The surface covered by this nanobody was a largely hydrophobic patch where a helix, the loop after it and a β-strand come together on a DUF5615 domain-containing protein from Halobacteria.

Target sequence: MEYRVLVDENTSPRVAETLRGKGITAEHVHGVLSQGADDDSIATFARTNGYVVLTHDADFLDMEVRDDVPVFYYADDTMDTYAIADRVAAVIELVPDPTDLPPVVNVNEWE

Starting nanobody: EVQLVESGGGLVQPGGSLRLSCAASGFTFSKYFMSWVRQAPGKGLEWIGVIAPGGGTLYNPSLKSLVTISRDNSKNTLYLQMNSLRAEDTATYYCARLGETIYLGLVYGLDIWGQGTTVTVSS

Computed backbone of the complex, before any changes:
């Protein structure tokens, strides 16, 4: 199976562009859902279409909200577009099969 | 009882190489992400890298050219190969298991630690 990454509304669309430039299937929520879509709508879309959600929103880590959708999470809102995309790509290389991905993977800078 | 036991540390000349081993017992080694961490005297912990059950690796960028992490799941053993060692690589080296925690890539996500093995590069 190949990765599909859905970039949430609180993350720049340039992250999705950068991921696509690396050969990773990626979309931003505003390209596939109405602006202002709630977390339940984002999770439903991701689950139905086989996406891993990339989010800064800690509320998305709640199991009831996630509804078994795997998540790339970053807590550091100072990470630039390129850094976020590089970390996601690194995790994909570490875990090539998305079915082996742990439920939540932190993509913050390594320390 | 869950245990990680490091071995292979010792005194090595600058420019030398060393392979550390970590013997795992008491859990299904092949199912877990594993990591190496080091601590130089008087310094904080420095994360070296992680290896997935399937053998994929991710390294601290500052150490990537120095180290290679590998595993042998049939022997329940994790390895750290270090090359071109320098005095600044003098440290205690720890083997650690990632828990079933949500976060990869953080030291706090490491739930079981070995006692460490000390590497001293000639001074």
């Amino acid at each position: 199976m190949e990765y599909r990454v859905l970039v949430d509304e609180n993350t720049s669309p340039r992250v999705a562009e950068t991921l696509r430039g690396k050969g990773i299937t990626a979309e931003h929520v505003h390209g596939v859902l109405s602006q202002g879509a709630d977390d339940d709508s984002i999770a439903t879309f991701a689950r139905t279409n086989g996406y891993v959600v990339l989010t800064h929103d800690a509320d998305f880590l709640d199991m009831e909200v996630r509804d078994d959708v795997p998540v790339f999470y970053y807590a550091d809102d100072t990470m630039d577009t390129y850094a976020i995309a590089d970390r996601v790509a690194a995790v994909i290389e570490l875990v090539p099969d998305p079915t082996d991905l742990p439920p939540v993977v932190n993509v913050n800078e390594w320390e | 009882e869950v245990q990680l036991v490091e071995s292979g540390g010792g005194l090595v000349q600058p420019g030398g190489s060393l392979r550390l081993s970590c013997a795992a017992s008491g859990f299904t080694f092949s199912k877990y992400f594993m990591s190496w961490v080091r601590q130089a005297p008087g310094k904080g912990l420095e994360w070296i890298g992680v290896i997935a059950p399937g053998g994929g690796t991710l390294y601290n960028p500052s150490l990537k050219s120095l180290v290679t992490i590998s595993r042998d799941n049939s022997k329940n053993t994790l390895y750290l190969q270090m090359n071109s060692l320098r005095a600044e690589d003098t440290a205690t080296y720890y083997c650690a298991r990632l828990g079933e925690t949500i976060y990869l890539g953080l030291v706090y996500g490491l739930d079981i630690w070995g006692q460490g093995t000390t590497v001293t590069v000639s001074s």

All structures, and the direction of every change in binding, were computed predictions that no measurement confirmed. Residues are numbered sequentially along each chain, without an antibody scheme. Every replacement was made in the nanobody, on the best version so far, called the working design.

F33L, in CDR1, ranked far better than the start. The phenylalanine had lain against target L94, V95 and P102, whereas leucine kept only P102. Elsewhere, binder P53 gained contact with target D100, and binder E100 met target P103 and formed a backbone hydrogen bond with target V104. Binder W47, L58 and L104 let go of target W110, L94 and V105, respectively. The smaller side chain probably let the nanobody settle differently against the strand, and this became the working design.

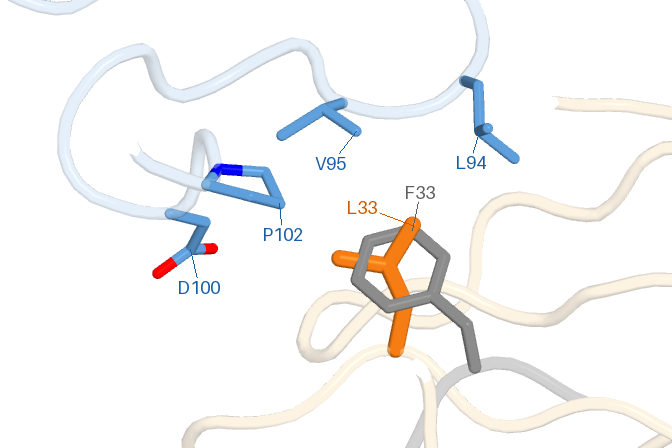
F33L beside target L94, V95, D100 and P102, with the old side chain gray, the new one orange and target residues blue. Dashes in these pictures mark polar contacts in a single prediction; only those that persist from model to model count as bonds in the text.

L33H/L104F ranked far worse. Binder L33 had rested on target P102, and L104 in CDR3 on V91 and L94 of the target helix, but the variant could not be placed reliably. A polar histidine at a nonpolar contact or a rigid ring against the helix could each have been responsible.

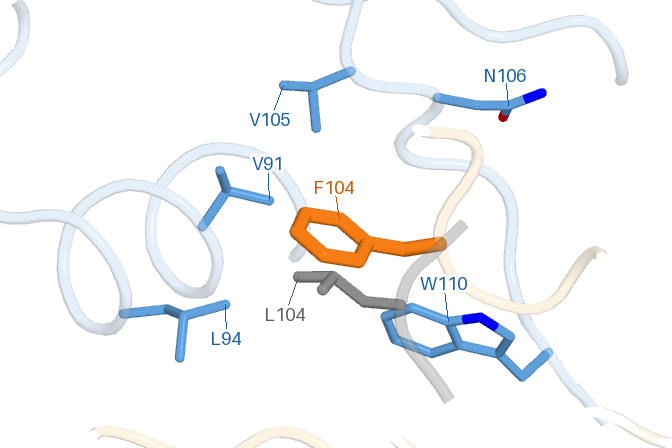
L104F with target V91, L94, V105, N106 and W110.

G56V, in CDR2, also ranked far worse. The glycine had only grazed target L94, and with valine there was no trustworthy pose to inspect. Glycine fits tight spaces and adopts backbone angles that a β-branched residue resists, and the loop may have needed either property.

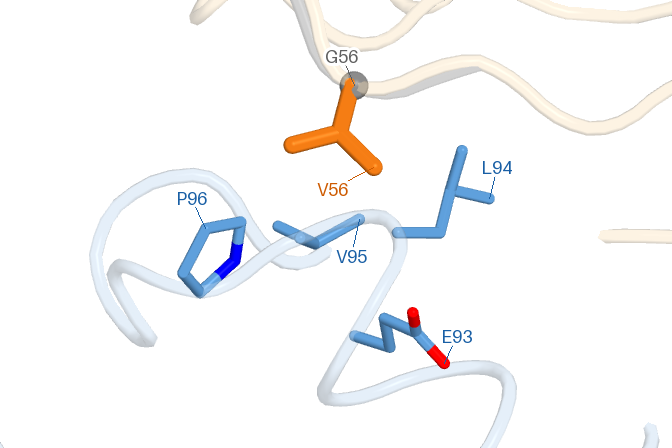
G56V laid onto the earlier design's pose, near target E93, L94, V95 and P96.

With I102T in CDR3, the design ranked worse. Threonine preserved the backbone hydrogen bonds to target V104 and N106 and the contact with target P102, but lost isoleucine's packing against target V105. Pairing with the strand apparently benefited from a larger, nonpolar side chain alongside it.

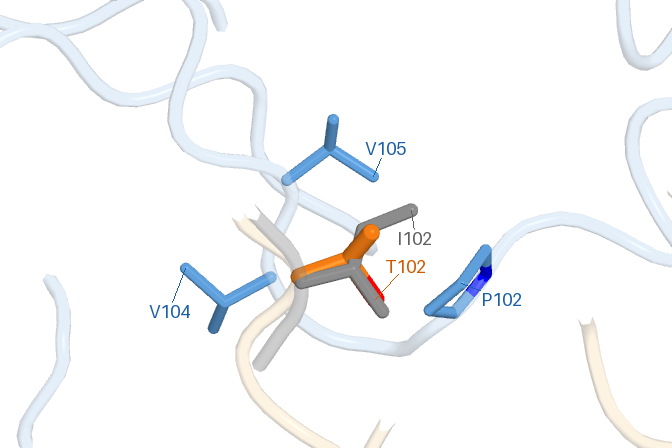
I102T with target P102, V104 and V105.

The CDR3 pair L104Y/G105A ranked far worse. Beforehand, the leucine had sat against target V91 and L94 and the glycine had brushed target W110; afterwards, the binding mode was uncertain. Tyrosine may have been too bulky, or alanine may have restricted the loop's turn, and the two effects could not be separated.

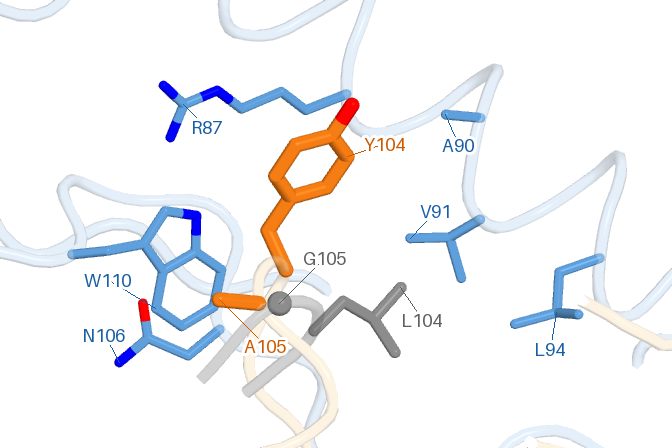
L104Y/G105A among target R87, A90, V91, L94, N106 and W110.

A52L in CDR2 gave a design that ranked far worse. Alanine's methyl group had packed directly against target L94, and no dependable pose emerged with leucine. Where so short a side chain already reached the target, a longer one probably had no room.

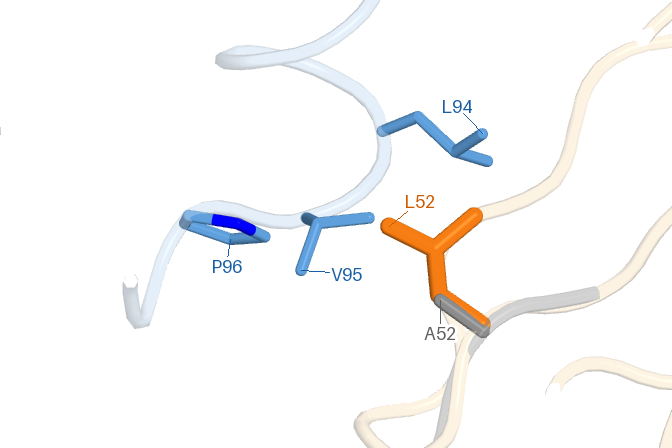
A52L overlaid on the earlier design's pose, with target L94, V95 and P96.

P53M/E100L, spanning CDR2 and CDR3, ranked worse. Methionine made only glancing contact with target D100, where proline had packed. Leucine kept the glutamate's contact with target P103 and its backbone hydrogen bond to target V104. The visible loss was thus at binder position 53, although removing the charge at binder position 100 could also have mattered.

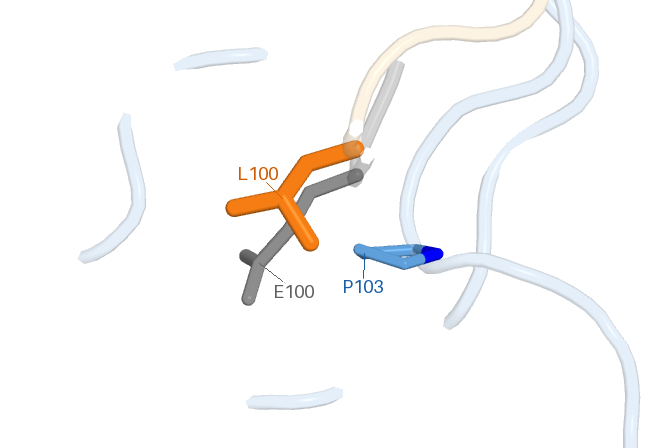
E100L next to target P103.

L98V/L106S, both in CDR3, ranked better. L98 had made no consistent contact, while valine lightly touched target P102. Serine gave up L106's faint contact with target W110, and binder L104 came away from target L94. These contacts did not explain the gain; perhaps the smaller side chains suited the loop's own conformation. Both replacements entered the working design, with neither earning separate credit.

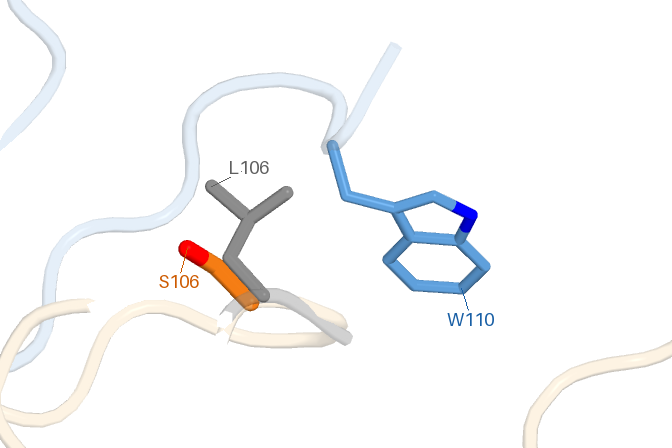
L106S next to target W110.

L33N/G105F ranked far worse than that new working design. Leucine had packed against target P102 and glycine had skimmed target W110, but the variant had no well-defined placement. Asparagine is a poor partner for a proline ring, and phenylalanine adds considerable bulk where there had been no side chain, so either could have been at fault.

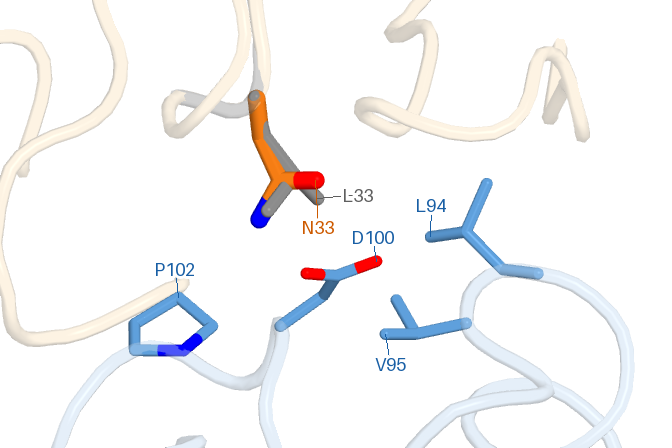
L33N superimposed on the earlier design's pose, with target L94, V95, D100 and P102.

Back in CDR2, P53Y ranked far worse. Tyrosine still packed against target D100 and even added a hydrogen bond to its backbone, so the contacts offered no explanation. Proline's restraint on the loop may have been worth more than the extra bond.

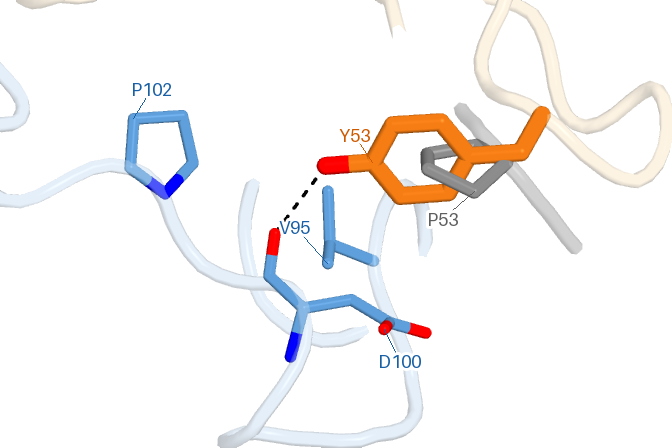
P53Y with target V95, D100 and P102.

V50L left the ranking about the same and was not carried forward. Both valine and leucine at this CDR2 position lay against target L94, which suggested some latitude in the size of an aliphatic side chain here.

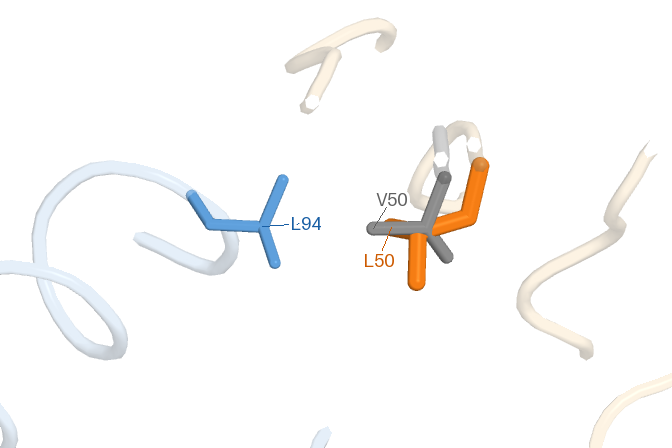
V50L beside target L94.

The CDR3 replacement T101I ranked worse. Either side chain packed on target V104, leaving no contact change to account for the result. Both are β-branched, so threonine's hydroxyl or smaller size may have suited this spot along the strand.

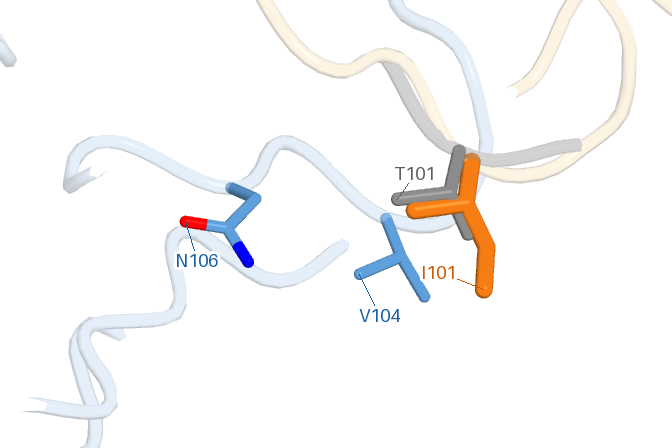
T101I with target V104 and N106.

G99L, earlier in the same loop, ranked far worse. Glycine had just reached target P102, whereas leucine found no lasting partner on the target, and binder P53 lost its contact with target D100. The added bulk may have disturbed how the nanobody's loops fitted together.

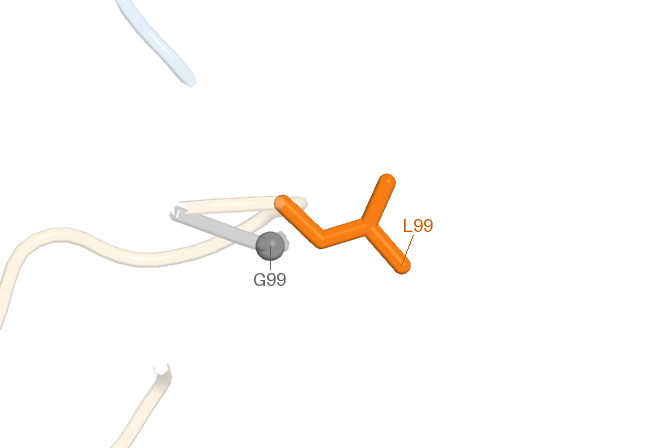
G99L, with no target residue close enough to be drawn.

The design carrying L104D ranked far worse. In the working design, this leucine lay among target R87, V91 and W110, and with aspartate no credible pose was obtained. Although the arginine offered a possible charge partner, a short carboxylate probably could not replace nonpolar packing and would have been costly to bury.

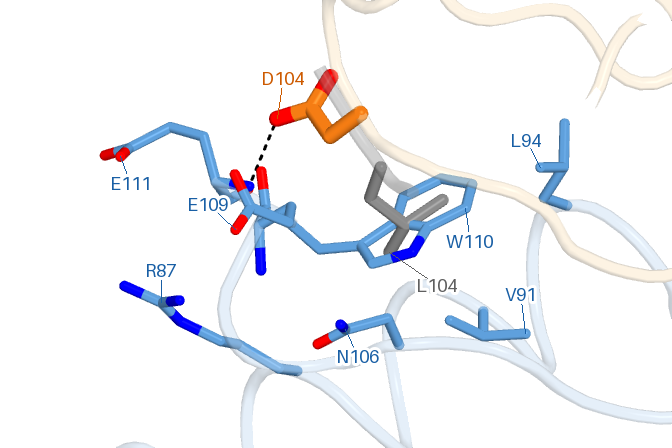
L104D among target R87, V91, L94, N106, E109, W110 and E111.

G56F ranked far worse as well. The ring packed against target E93 and L94, where glycine had scarcely reached L94, and binder L104 gained a backbone hydrogen bond with target N106. However, binder L33 and P53 came off target P102 and D100, and binder E100 lost its backbone bond to target V104. The new packing seemed to shift the nanobody at the expense of existing contacts, and together with G56V this argued for glycine.

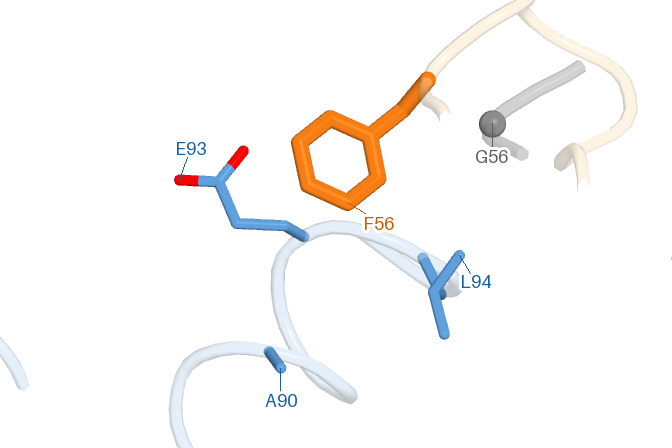
G56F with target A90, E93 and L94.

I102F ranked better. Phenylalanine retained the packing on target P102 and V105 and the backbone bonds to target V104 and N106, while also reaching target L94. Binder L33 gained contact with target V95, binder Y103 met target W110, and the backbone of binder L104 hydrogen-bonded to target R87. The ring appeared to fill the nonpolar space between strand and helix, consistent with the decline seen for the smaller, polar threonine. It joined the working design.

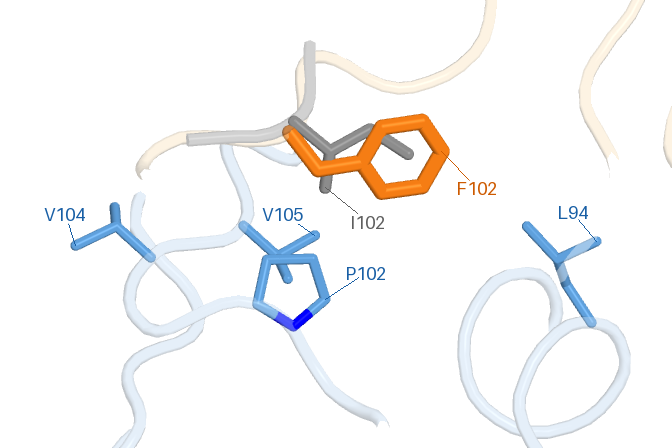
I102F with target L94, P102, V104 and V105.

With P53K, the design ranked worse. Lysine maintained the packing against target D100 and added a salt bridge to it, while binder Y103 lost target W110. An exposed ion pair often gains little over solvation by water, and here it probably failed to repay the loss of proline's rigidity.

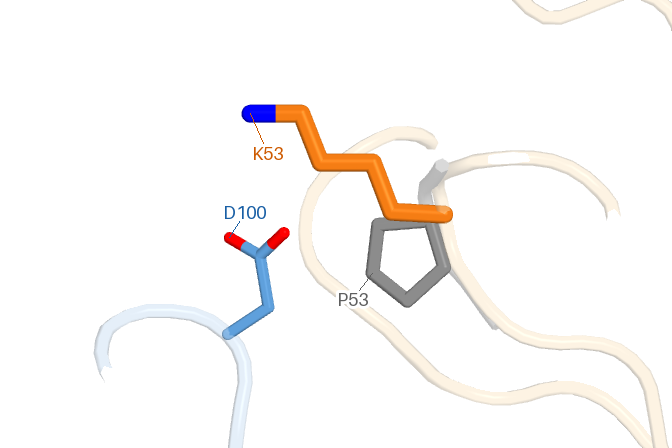
P53K beside target D100.

G54S, in CDR2, ranked about level with the working design and was not kept. Glycine had brushed target D100, serine brushed both that residue and target P96, and binder Y103 again lost target W110. This peripheral position seemed to tolerate a small polar side chain without profiting from it.

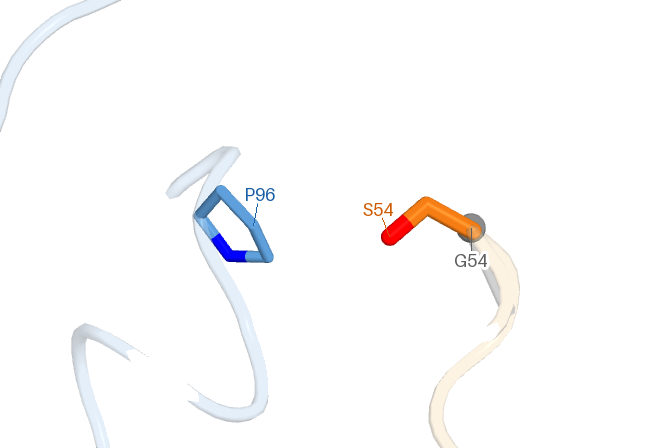
G54S near target P96.

The best design overall was F33L/L98V/I102F/L106S, which ranked far better than the start and had a confidently predicted interface.

Its sequence: EVQLVESGGGLVQPGGSLRLSCAASGFTFSKYLMSWVRQAPGKGLEWIGVIAPGGGTLYNPSLKSLVTISRDNSKNTLYLQMNSLRAEDTATYYCARVGETFYLGSVYGLDIWGQGTTVTVSS

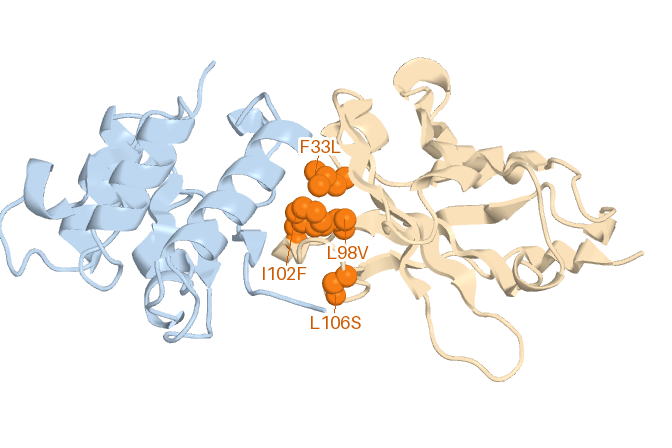
The whole final complex, with the target pale blue, the binder pale orange and side chains that differ from the start as orange spheres.

Against this target, the predictions favored a CDR3 that paired with the exposed strand, using the backbones of binder E100, F102 and L104 to bond with target V104 and N106. Around that pairing they favored nonpolar packing: phenylalanine at binder position 102 spanning target L94, P102 and V105, leucine at 104 against target R87 and V91, and leucine in preference to phenylalanine at 33 against target V95 and P102. Binder Y103 and Y108 covered target W110, though neither was varied. Threonine was preferred to isoleucine at binder position 101, and V98 and S106 were favored as a pair.

In CDR2, the predictions favored a compact surface, with valine or leucine at 50 and alanine at 52 against target L94, and proline at 53 against target D100. The changes to avoid in the binder were added bulk at A52, G56 or G99, an acidic side chain in place of L104, and trading P53 away for a hydrogen bond or a salt bridge.